Target, a bacterial CinA family protein: MFPQTLLQKSERLLQICRENGAKLATAESCTGGLIGGILTEIAGSSDVFERGHIVYSNHAKTVLLGVQSDTLKQHGAVSSETAAEMAAGALLHHPRETANSRYLAIAVTGVAGPGGGSAEKPVGTVWFGLAVLEPGNKTPHITTEKHIFDGDRRAVRLATVNKALDLLSDNFIDIG

Starting design, a 65-residue minibinder: QDKDKVISQTPVGKLILLIFFASENPGLSLDEIKKEFKEVTKDQITLSDEELDELMAKLKKELNQ

Here is the predicted structure of the unmutated complex.
Amino acid sequence: MFPQTLLQKSERLLQICRENGAKLATAESCTGGLIGGILTEIAGSSDVFERGHIVYSNHAKTVLLGVQSDTLKQHGAVSSETAAEMAAGALLHHPRETANSRYLAIAVTGVAGPGGGSAEKPVGTVWFGLAVLEPGNKTPHITTEKHIFDGDRRAVRLATVNKALDLLSDNFIDIG
Amino acid sequence: QDKDKVISQTPVGKLILLIFFASENPGLSLDEIKKEFKEVTKDQITLSDEELDELMAKLKKELNQ
Repeated sequence: MFPQTLLQKSERLLQICRENGAKLATAESCTGGLIGGILTEIAGSSDVFERGHIVYSNHAKTVLLGVQSDTLKQHGAVSSETAAEMAAGALLHHPRETANSRYLAIAVTGVAGPGGGSAEKPVGTVWFGLAVLEPGNKTPHITTEKHIFDGDRRAVRLATVNKALDLLSDNFIDIG
Repeated sequence: QDKDKVISQTPVGKLILLIFFASENPGLSLDEIKKEFKEVTKDQITLSDEELDELMAKLKKELNQ
């Protein structure tokens, strides 16, 4: 069961996407499918949410989303570079039957804890990737950002879901 | 906010865009990919001829895997 505030954000995001002709995909590691889960909790979400990818291992990131082995070796799974590659990979082969569709993918990769942290990437570190393919464009615009969330594993995972929904919604504010 | 400049101008970001473009256009030859990628990204990234050649070499390696 999701908090009511996240359900309200998810419902609003889906409505914004409908109003803007946008479709969504997800690439999730540390959240384990929770972003896709909250989107699909809203009835009728399939008109916006096309697919989700759960890529919980480095192998899955490479095979399913095309994340390069060199990126994982040099920067690790929790990195700007990996988040960007996950987001771009989640847009590959998106339905292109309408030239007027905007496609967005949100990628999350992080250290939810309680273990797995380091001095450089402490528990709570999450990298986000947002890839946006505008109507008629052949390549996406990709941004990344890092957050370090407080709390236990559940708190980090839910904060990640919350931020992912905000990043998707905020894309439409920045575009205008 | 200028979301695409940070990633798109890095070597990793440019390679991501090239791999994406090639994957979405499987009917294009490598020569066609090279020419069309430069044109379709001209307003998005700064790309010298030397850098494009390096990216194409990396793309060829990816396609052989």

All structures and changes in binding described here are computed predictions, not measurements.

## Candidate 1

Problem: Do the mutations F21L and V40I give the binder better affinity than the starting design has?

Solution: No, predicted affinity is poorer. In binder helix 1, F21 rests against target K138, whereas leucine only grazes K138 and T139. In helix 2, isoleucine keeps V40's contact with K138. Binder E36 gains a salt bridge to K138, but hydrogen bonds to target H93 and T139 disappear. Losing the ring may matter, though neither mutation is isolated. The starting design remains the working design.

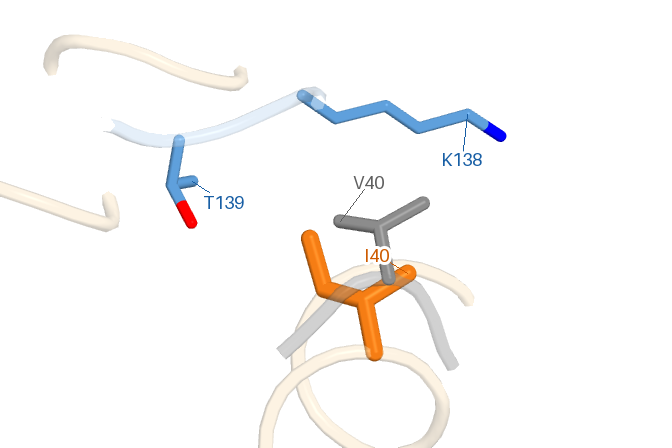
V40I beside target K138 and T139, with the old side chain gray, the new one orange and target residues blue. In every panel, a dashed line is a polar contact in that particular model; only those that persist from model to model count as bonds in the text.

## Candidate 2

Problem: What effect does F37M have on binding?

Solution: A very unfavourable one: predicted binding suffers greatly. F37, in binder helix 2, only brushes target T139, yet the methionine variant cannot be placed reliably. So faint a contact does not explain the loss; perhaps the ring supports the binder's own fold.

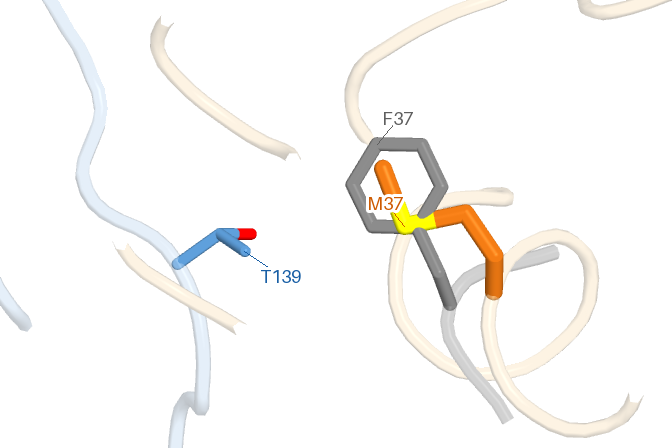
F37M near target T139, with the variant laid onto the earlier design's pose.

## Candidate 3

Problem: Is binding gained or reduced with T46E?

Solution: Gained, in the prediction. Neither side chain at this binder loop position touches the target consistently. Elsewhere, binder I16 picks up a contact with target I142, so the benefit may be indirect. T46E enters the working design.

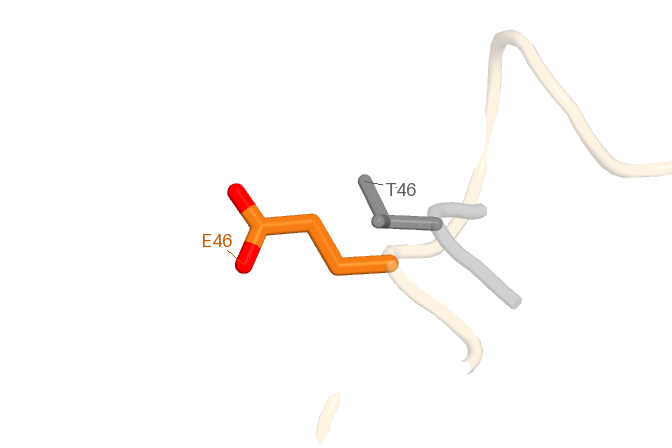
T46E, with no target residue close enough to draw.

## Candidate 4

Problem: Does F21A damage binding?

Solution: It does; modelled binding suffers badly. F21 lies against target loop residues K138 and T139, and with alanine there is no dependable pose. Together with candidate 1, this suggests that the loop needs a broad side chain to lean on. F21 stays.

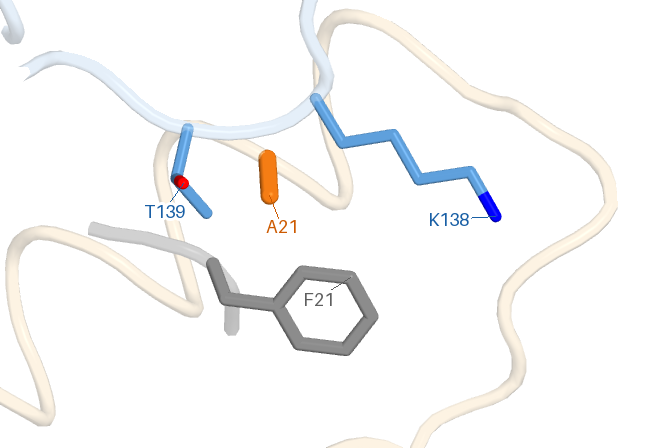
F21A beside target K138 and T139.

## Candidate 5

Problem: Is S23E tolerated without loss of affinity?

Solution: No, much of the predicted affinity is lost. Both serine and glutamate at this helix 1 position touch target L92, so the contacts leave the result unexplained. One possibility is that a larger, charged group is costly beside a leucine. S23 stays.

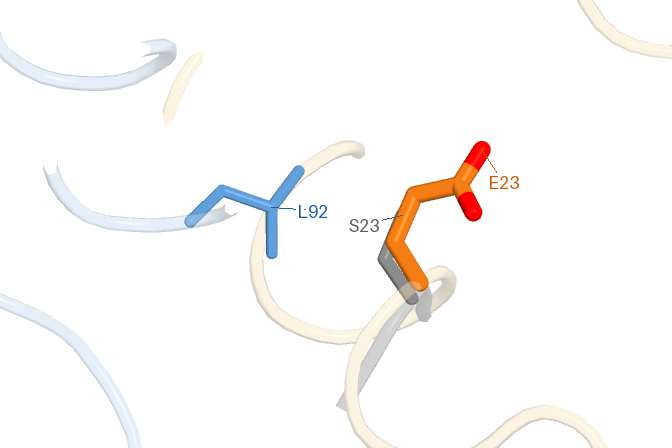
S23E beside target L92.

## Candidate 6

Problem: Is the binder improved by V12A?

Solution: It appears not; computed binding worsens sharply. V12, in binder helix 1, packs against E81 and E85 of a target helix. Alanine scarcely reaches E81, and binder I16 loses its contact with target I142. Glutamate has a nonpolar stem, and valine's branches probably cover these stems as a lone methyl cannot.

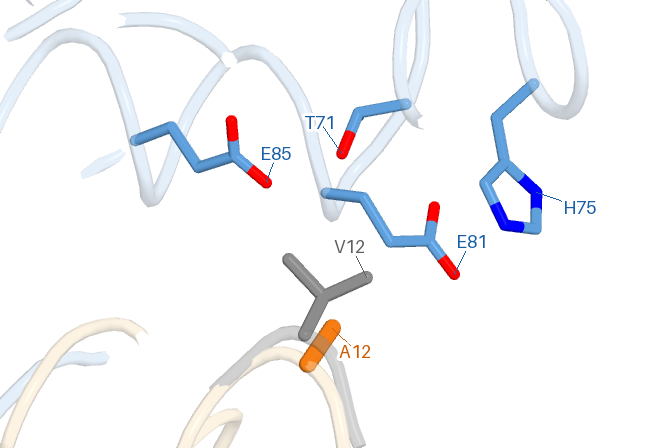
V12A among target T71, H75, E81 and E85.

## Candidate 7

Problem: Does F20W give better affinity than the working design has?

Solution: No, poorer affinity is predicted. F20, in binder helix 1, sits in a nonpolar patch made by target L91, L92, L133 and P140. Tryptophan keeps all but L133, and both touches target A88 and hydrogen-bonds to its backbone. However, binder I16 parts from target I142, and binder F21 from target K138. The larger ring seems to win local contacts at its neighbours' expense.

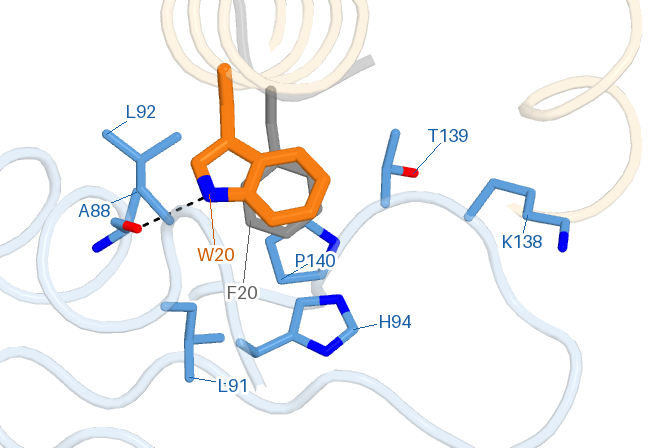
F20W among target A88, L91, L92, H94, K138, T139 and P140.

## Candidate 8

Problem: How does I7T affect binding?

Solution: Favourably: predicted binding improves. I7, in the binder's N-terminal loop, spans target S80, E81, A84 and I142 to T144. Threonine only skims I142 and T143, but binder K5 now meets target W127, and binder V6 packs against target S80 and hydrogen-bonds to it through its backbone. The smaller, more polar side chain may let the whole segment settle better. I7T joins T46E in the working design.

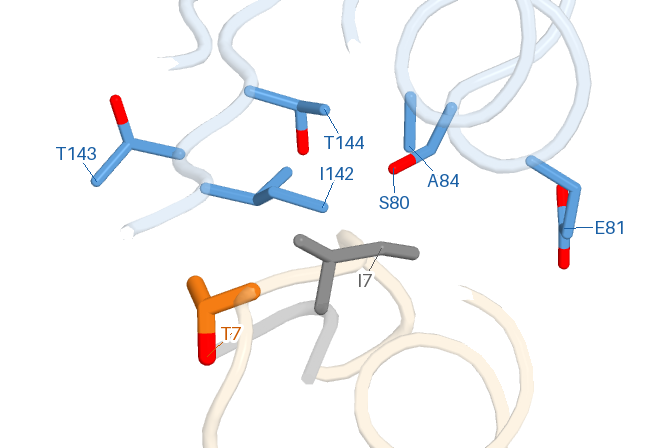
I7T among target S80, E81, A84, I142, T143 and T144.

## Candidate 9

Problem: Is binding gained or reduced with S8Y?

Solution: Greatly reduced, as modelled. S8, in the same binder loop, hydrogen-bonds to target H141 and to the backbone of I142, with which it also pairs main chain to main chain. With tyrosine, the binder's placement becomes uncertain. Such a close approach to a strand probably leaves room for serine's hydroxyl but not for a ring.

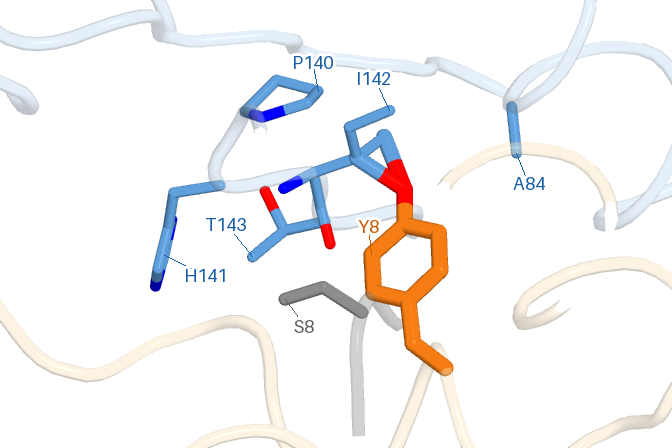
S8Y among target A84, P140, H141, I142 and T143.

## Candidate 10

Problem: Do I16F and I19L together damage binding?

Solution: They do; predicted binding suffers severely. In binder helix 1, I16 fits against target A84, E85 and I142, while I19 just grazes target Q68. The double mutant has no trustworthy pose. Crowding by phenylalanine between the target's helix and strand is plausible, but cannot be separated from the effect of I19L.

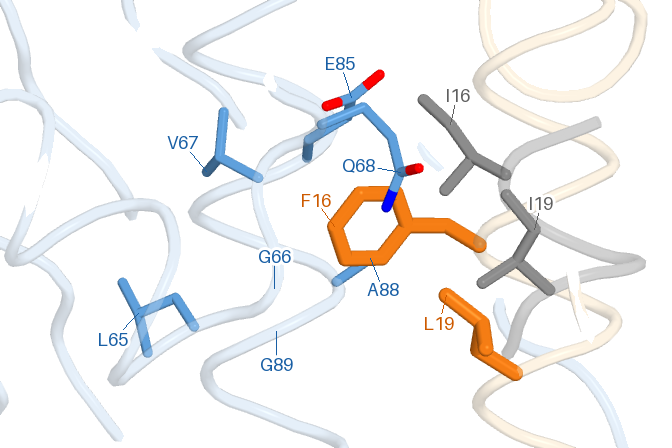
I16F and I19L near target L65, G66, V67, Q68, E85, A88 and G89.

## Candidate 11

Problem: Are I19R and A57E tolerated without loss of affinity?

Solution: Yes, and predicted affinity even improves. Where I19 hardly reaches target Q68, arginine packs against it and forms a salt bridge with target E85. Position 57, in binder helix 3, makes no lasting target contact in either form. Binder F37 gains packing on target T139, while binder S8 loses its bond to target H141. The new charge pair is the likeliest cause, though it is not tested alone. Both mutations enter the working design.

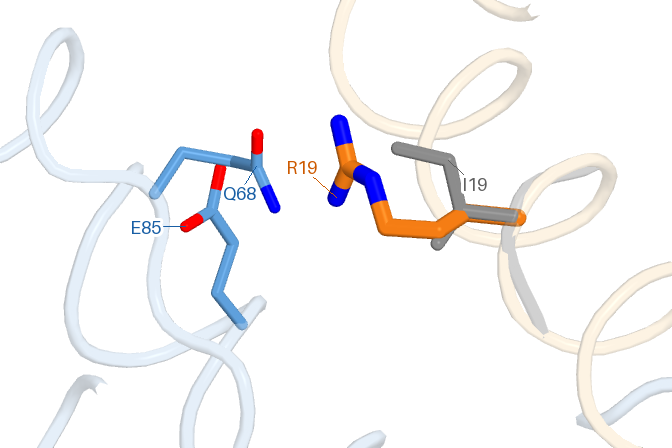
I19R beside target Q68 and E85.

## Candidate 12

Problem: Is the binder improved by L17F?

Solution: It appears not; predicted binding is far worse. L17, in binder helix 1, nestles against target T139, P140 and I142, but phenylalanine keeps only T139. Binder F20, F21 and E24 also lose contacts, with target T139, K138 and the H93 backbone respectively. The rigid ring probably fits poorly and disturbs that whole face of the helix.

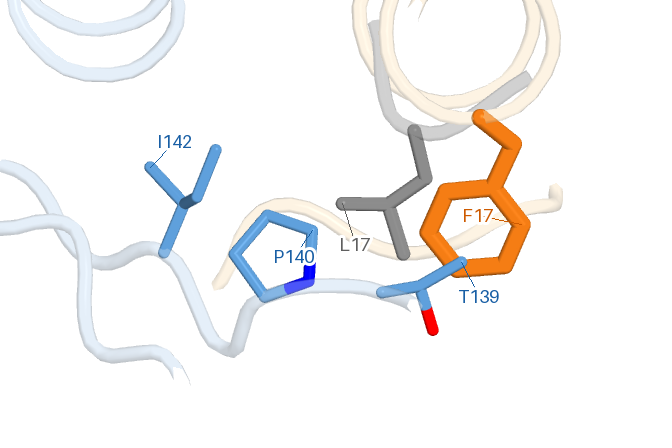
L17F beside target T139, P140 and I142.

## Candidate 13

Problem: Do F37Q and Q44L give better affinity than the working design has?

Solution: No, computed affinity is much poorer. In binder helix 2, F37 packs against target T139, and Q44 hydrogen-bonds to its side chain and backbone. Neither replacement stays in contact with the target. Leucine's side chain cannot form those bonds, and candidate 2 suggests that losing F37 is costly by itself, so either mutation could be responsible.

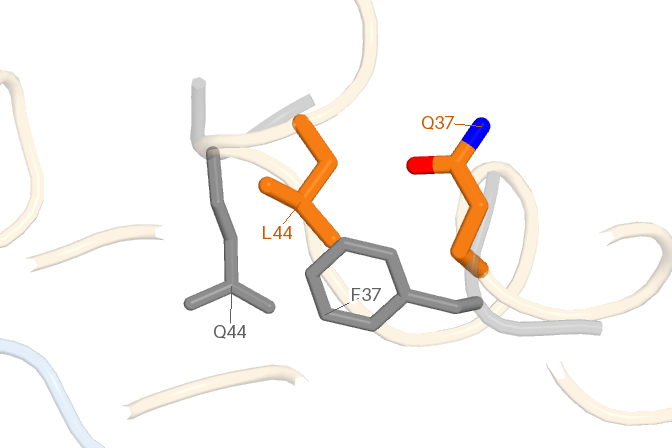
Q44L and F37Q, with the old binder laid onto the new pose and no target residue close enough to draw.

## Candidate 14

Problem: What effect do K5N and E24R have on binding?

Solution: A neutral one: predicted binding is about the same. In the binder's N-terminal loop, asparagine keeps K5's contact with target W127 and adds a hydrogen bond to the target T144 backbone. E24, in helix 1, touches target L92, hydrogen-bonds to H93 and forms a salt bridge with R96. Arginine instead bonds to target L92 and H94, and brings a like charge near R96. Gains and losses may cancel, and neither mutation is kept.

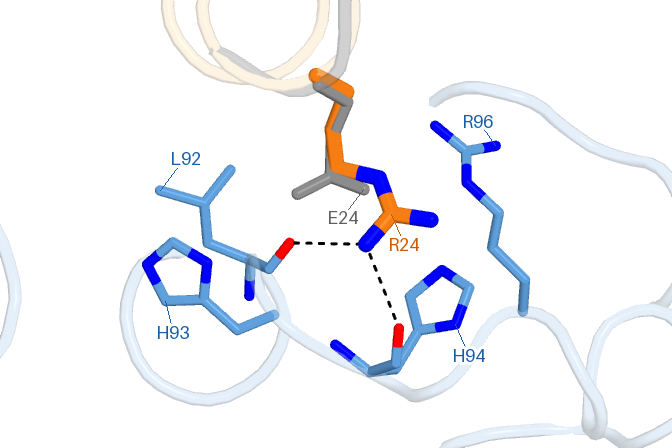
E24R among target L92, H93, H94 and R96.

## Candidate 15

Problem: Is binding gained or reduced with V6A and I16V?

Solution: Reduced, according to the prediction. In the binder's N-terminal loop, alanine retains V6's backbone hydrogen bonds to target S80 and T144, but loses the main-chain pairing with T144 and the packing on A84. Valine at binder position 16 still touches target E85 and I142, but also loses A84. Uncovering that alanine may be the cost, with each mutation's share unknown.

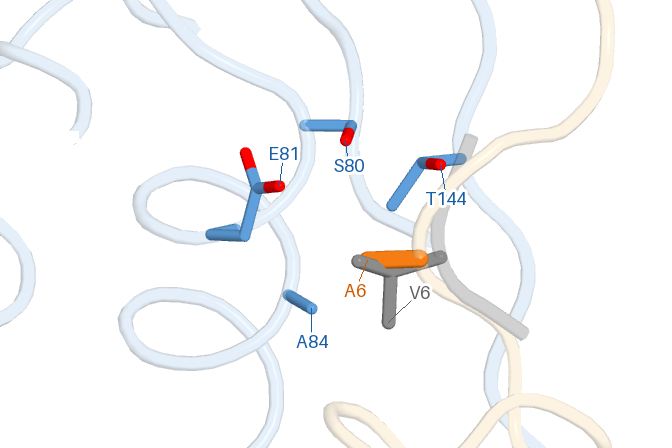
V6A among target S80, E81, A84 and T144.

## Candidate 16

Problem: Do S8F and Q44S damage binding?

Solution: They do; modelled binding suffers heavily. Phenylalanine trades S8's hydrogen bonds with target I142 for packing on P140, and the short serine loses Q44's hold on target T139. The binder shifts: its K3, D4 and K5 find target E145, T144 and H141, while its V6 leaves target S80 and E81. Candidate 9 suggests that a ring at position 8 is harmful enough, although Q44S may contribute.

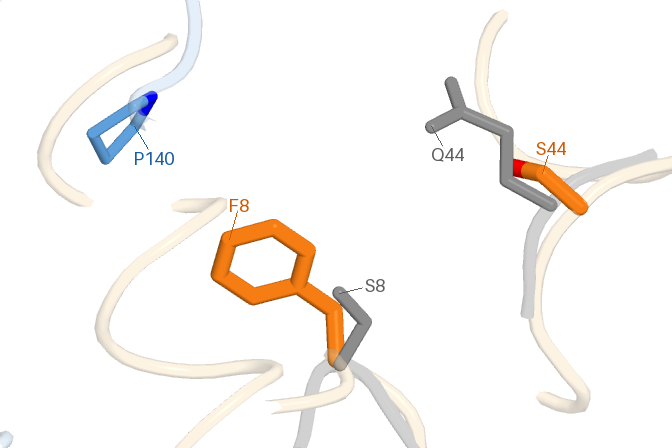
S8F and Q44S with target P140, the old binder laid onto the new pose.

## Candidate 17

Problem: Is E62W tolerated without loss of affinity?

Solution: Yes, with predicted affinity about unchanged. E62, in binder helix 3, makes only glancing contact with target Q68, and tryptophan hydrogen-bonds to it. A bond at the edge of the interface probably gains little over bonding to water. The working design keeps E62.

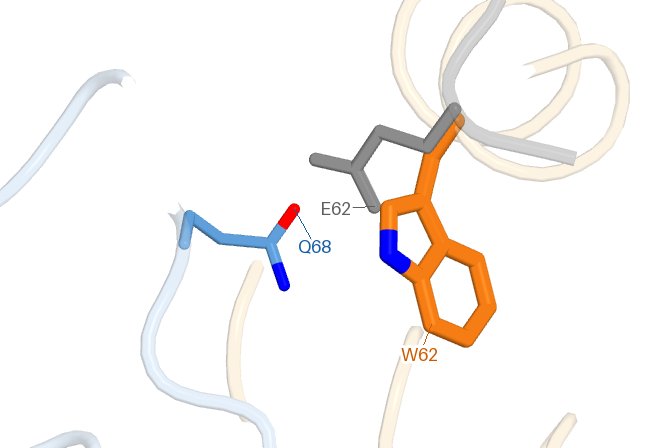
E62W beside target Q68.

## Candidate 18

Problem: Is the binder improved by E24Q?

Solution: It appears not; predicted binding hardly changes. Glutamine gives up E24's bonds to target H93, exchanges the R96 salt bridge for a hydrogen bond, and bonds to the target L92 backbone. As in candidate 14, this loop seems to accept different long polar side chains without needing a negative charge. E24 stays.

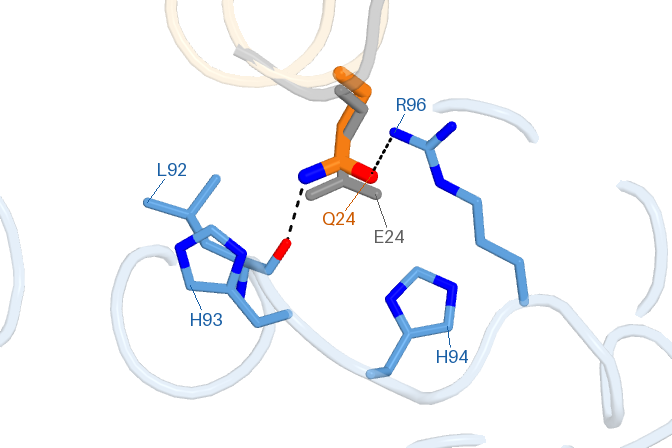
E24Q among target L92, H93, H94 and R96.

## What the target wants

The best design is candidate 11, which carries I7T, I19R, T46E and A57E. Its predicted binding is far better than the starting design's, and its interface is modelled with confidence.

Final sequence: QDKDKVTSQTPVGKLILLRFFASENPGLSLDEIKKEFKEVTKDQIELSDEELDELMEKLKKELNQ

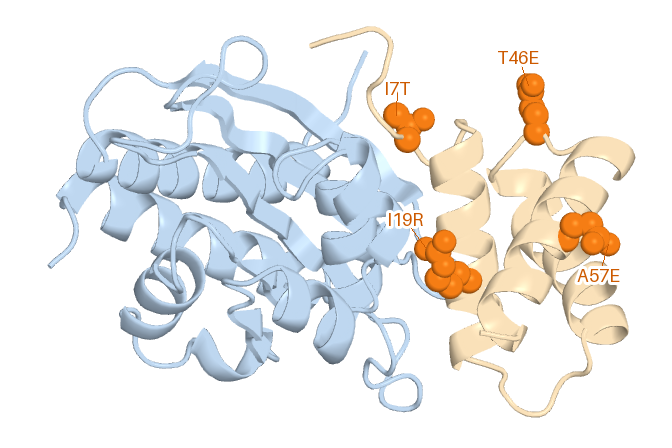
The whole final complex, with the target pale blue, the binder pale orange and side chains that differ from the start as orange spheres.

The predictions favour a closely fitted nonpolar face on binder helix 1. V12 covers target E81, I16 spans A84, E85 and I142, and L17 meets T139, P140 and I142. Phenylalanine suits binder position 20, against target L91, L92 and P140, and position 21, against K138 and T139. Both shrinking and enlarging this face fare worse, though the evidence for I16 comes only from paired mutations.

Along the target strand from I142 to T144, the predictions favour a binder loop that can make backbone hydrogen bonds, with valine at 6, threonine rather than isoleucine at 7, and a small serine at 8. Target T139 appears best served by binder F37 and the hydrogen-bonding Q44. Binder R19 offers a positive partner for target E85, though its benefit is seen only alongside A57E. Glutamate at binder position 46 helps without steady target contact, while positions 24 and 62 tolerate the substitutions tried.

The changes to avoid, on these predictions, are rings at binder positions 8 and 17, tryptophan at 20, alanine at 12 or 21, glutamate at 23 and the loss of F37. An added hydrogen bond is no guarantee of better predicted binding, especially when neighbouring contacts are lost to make it.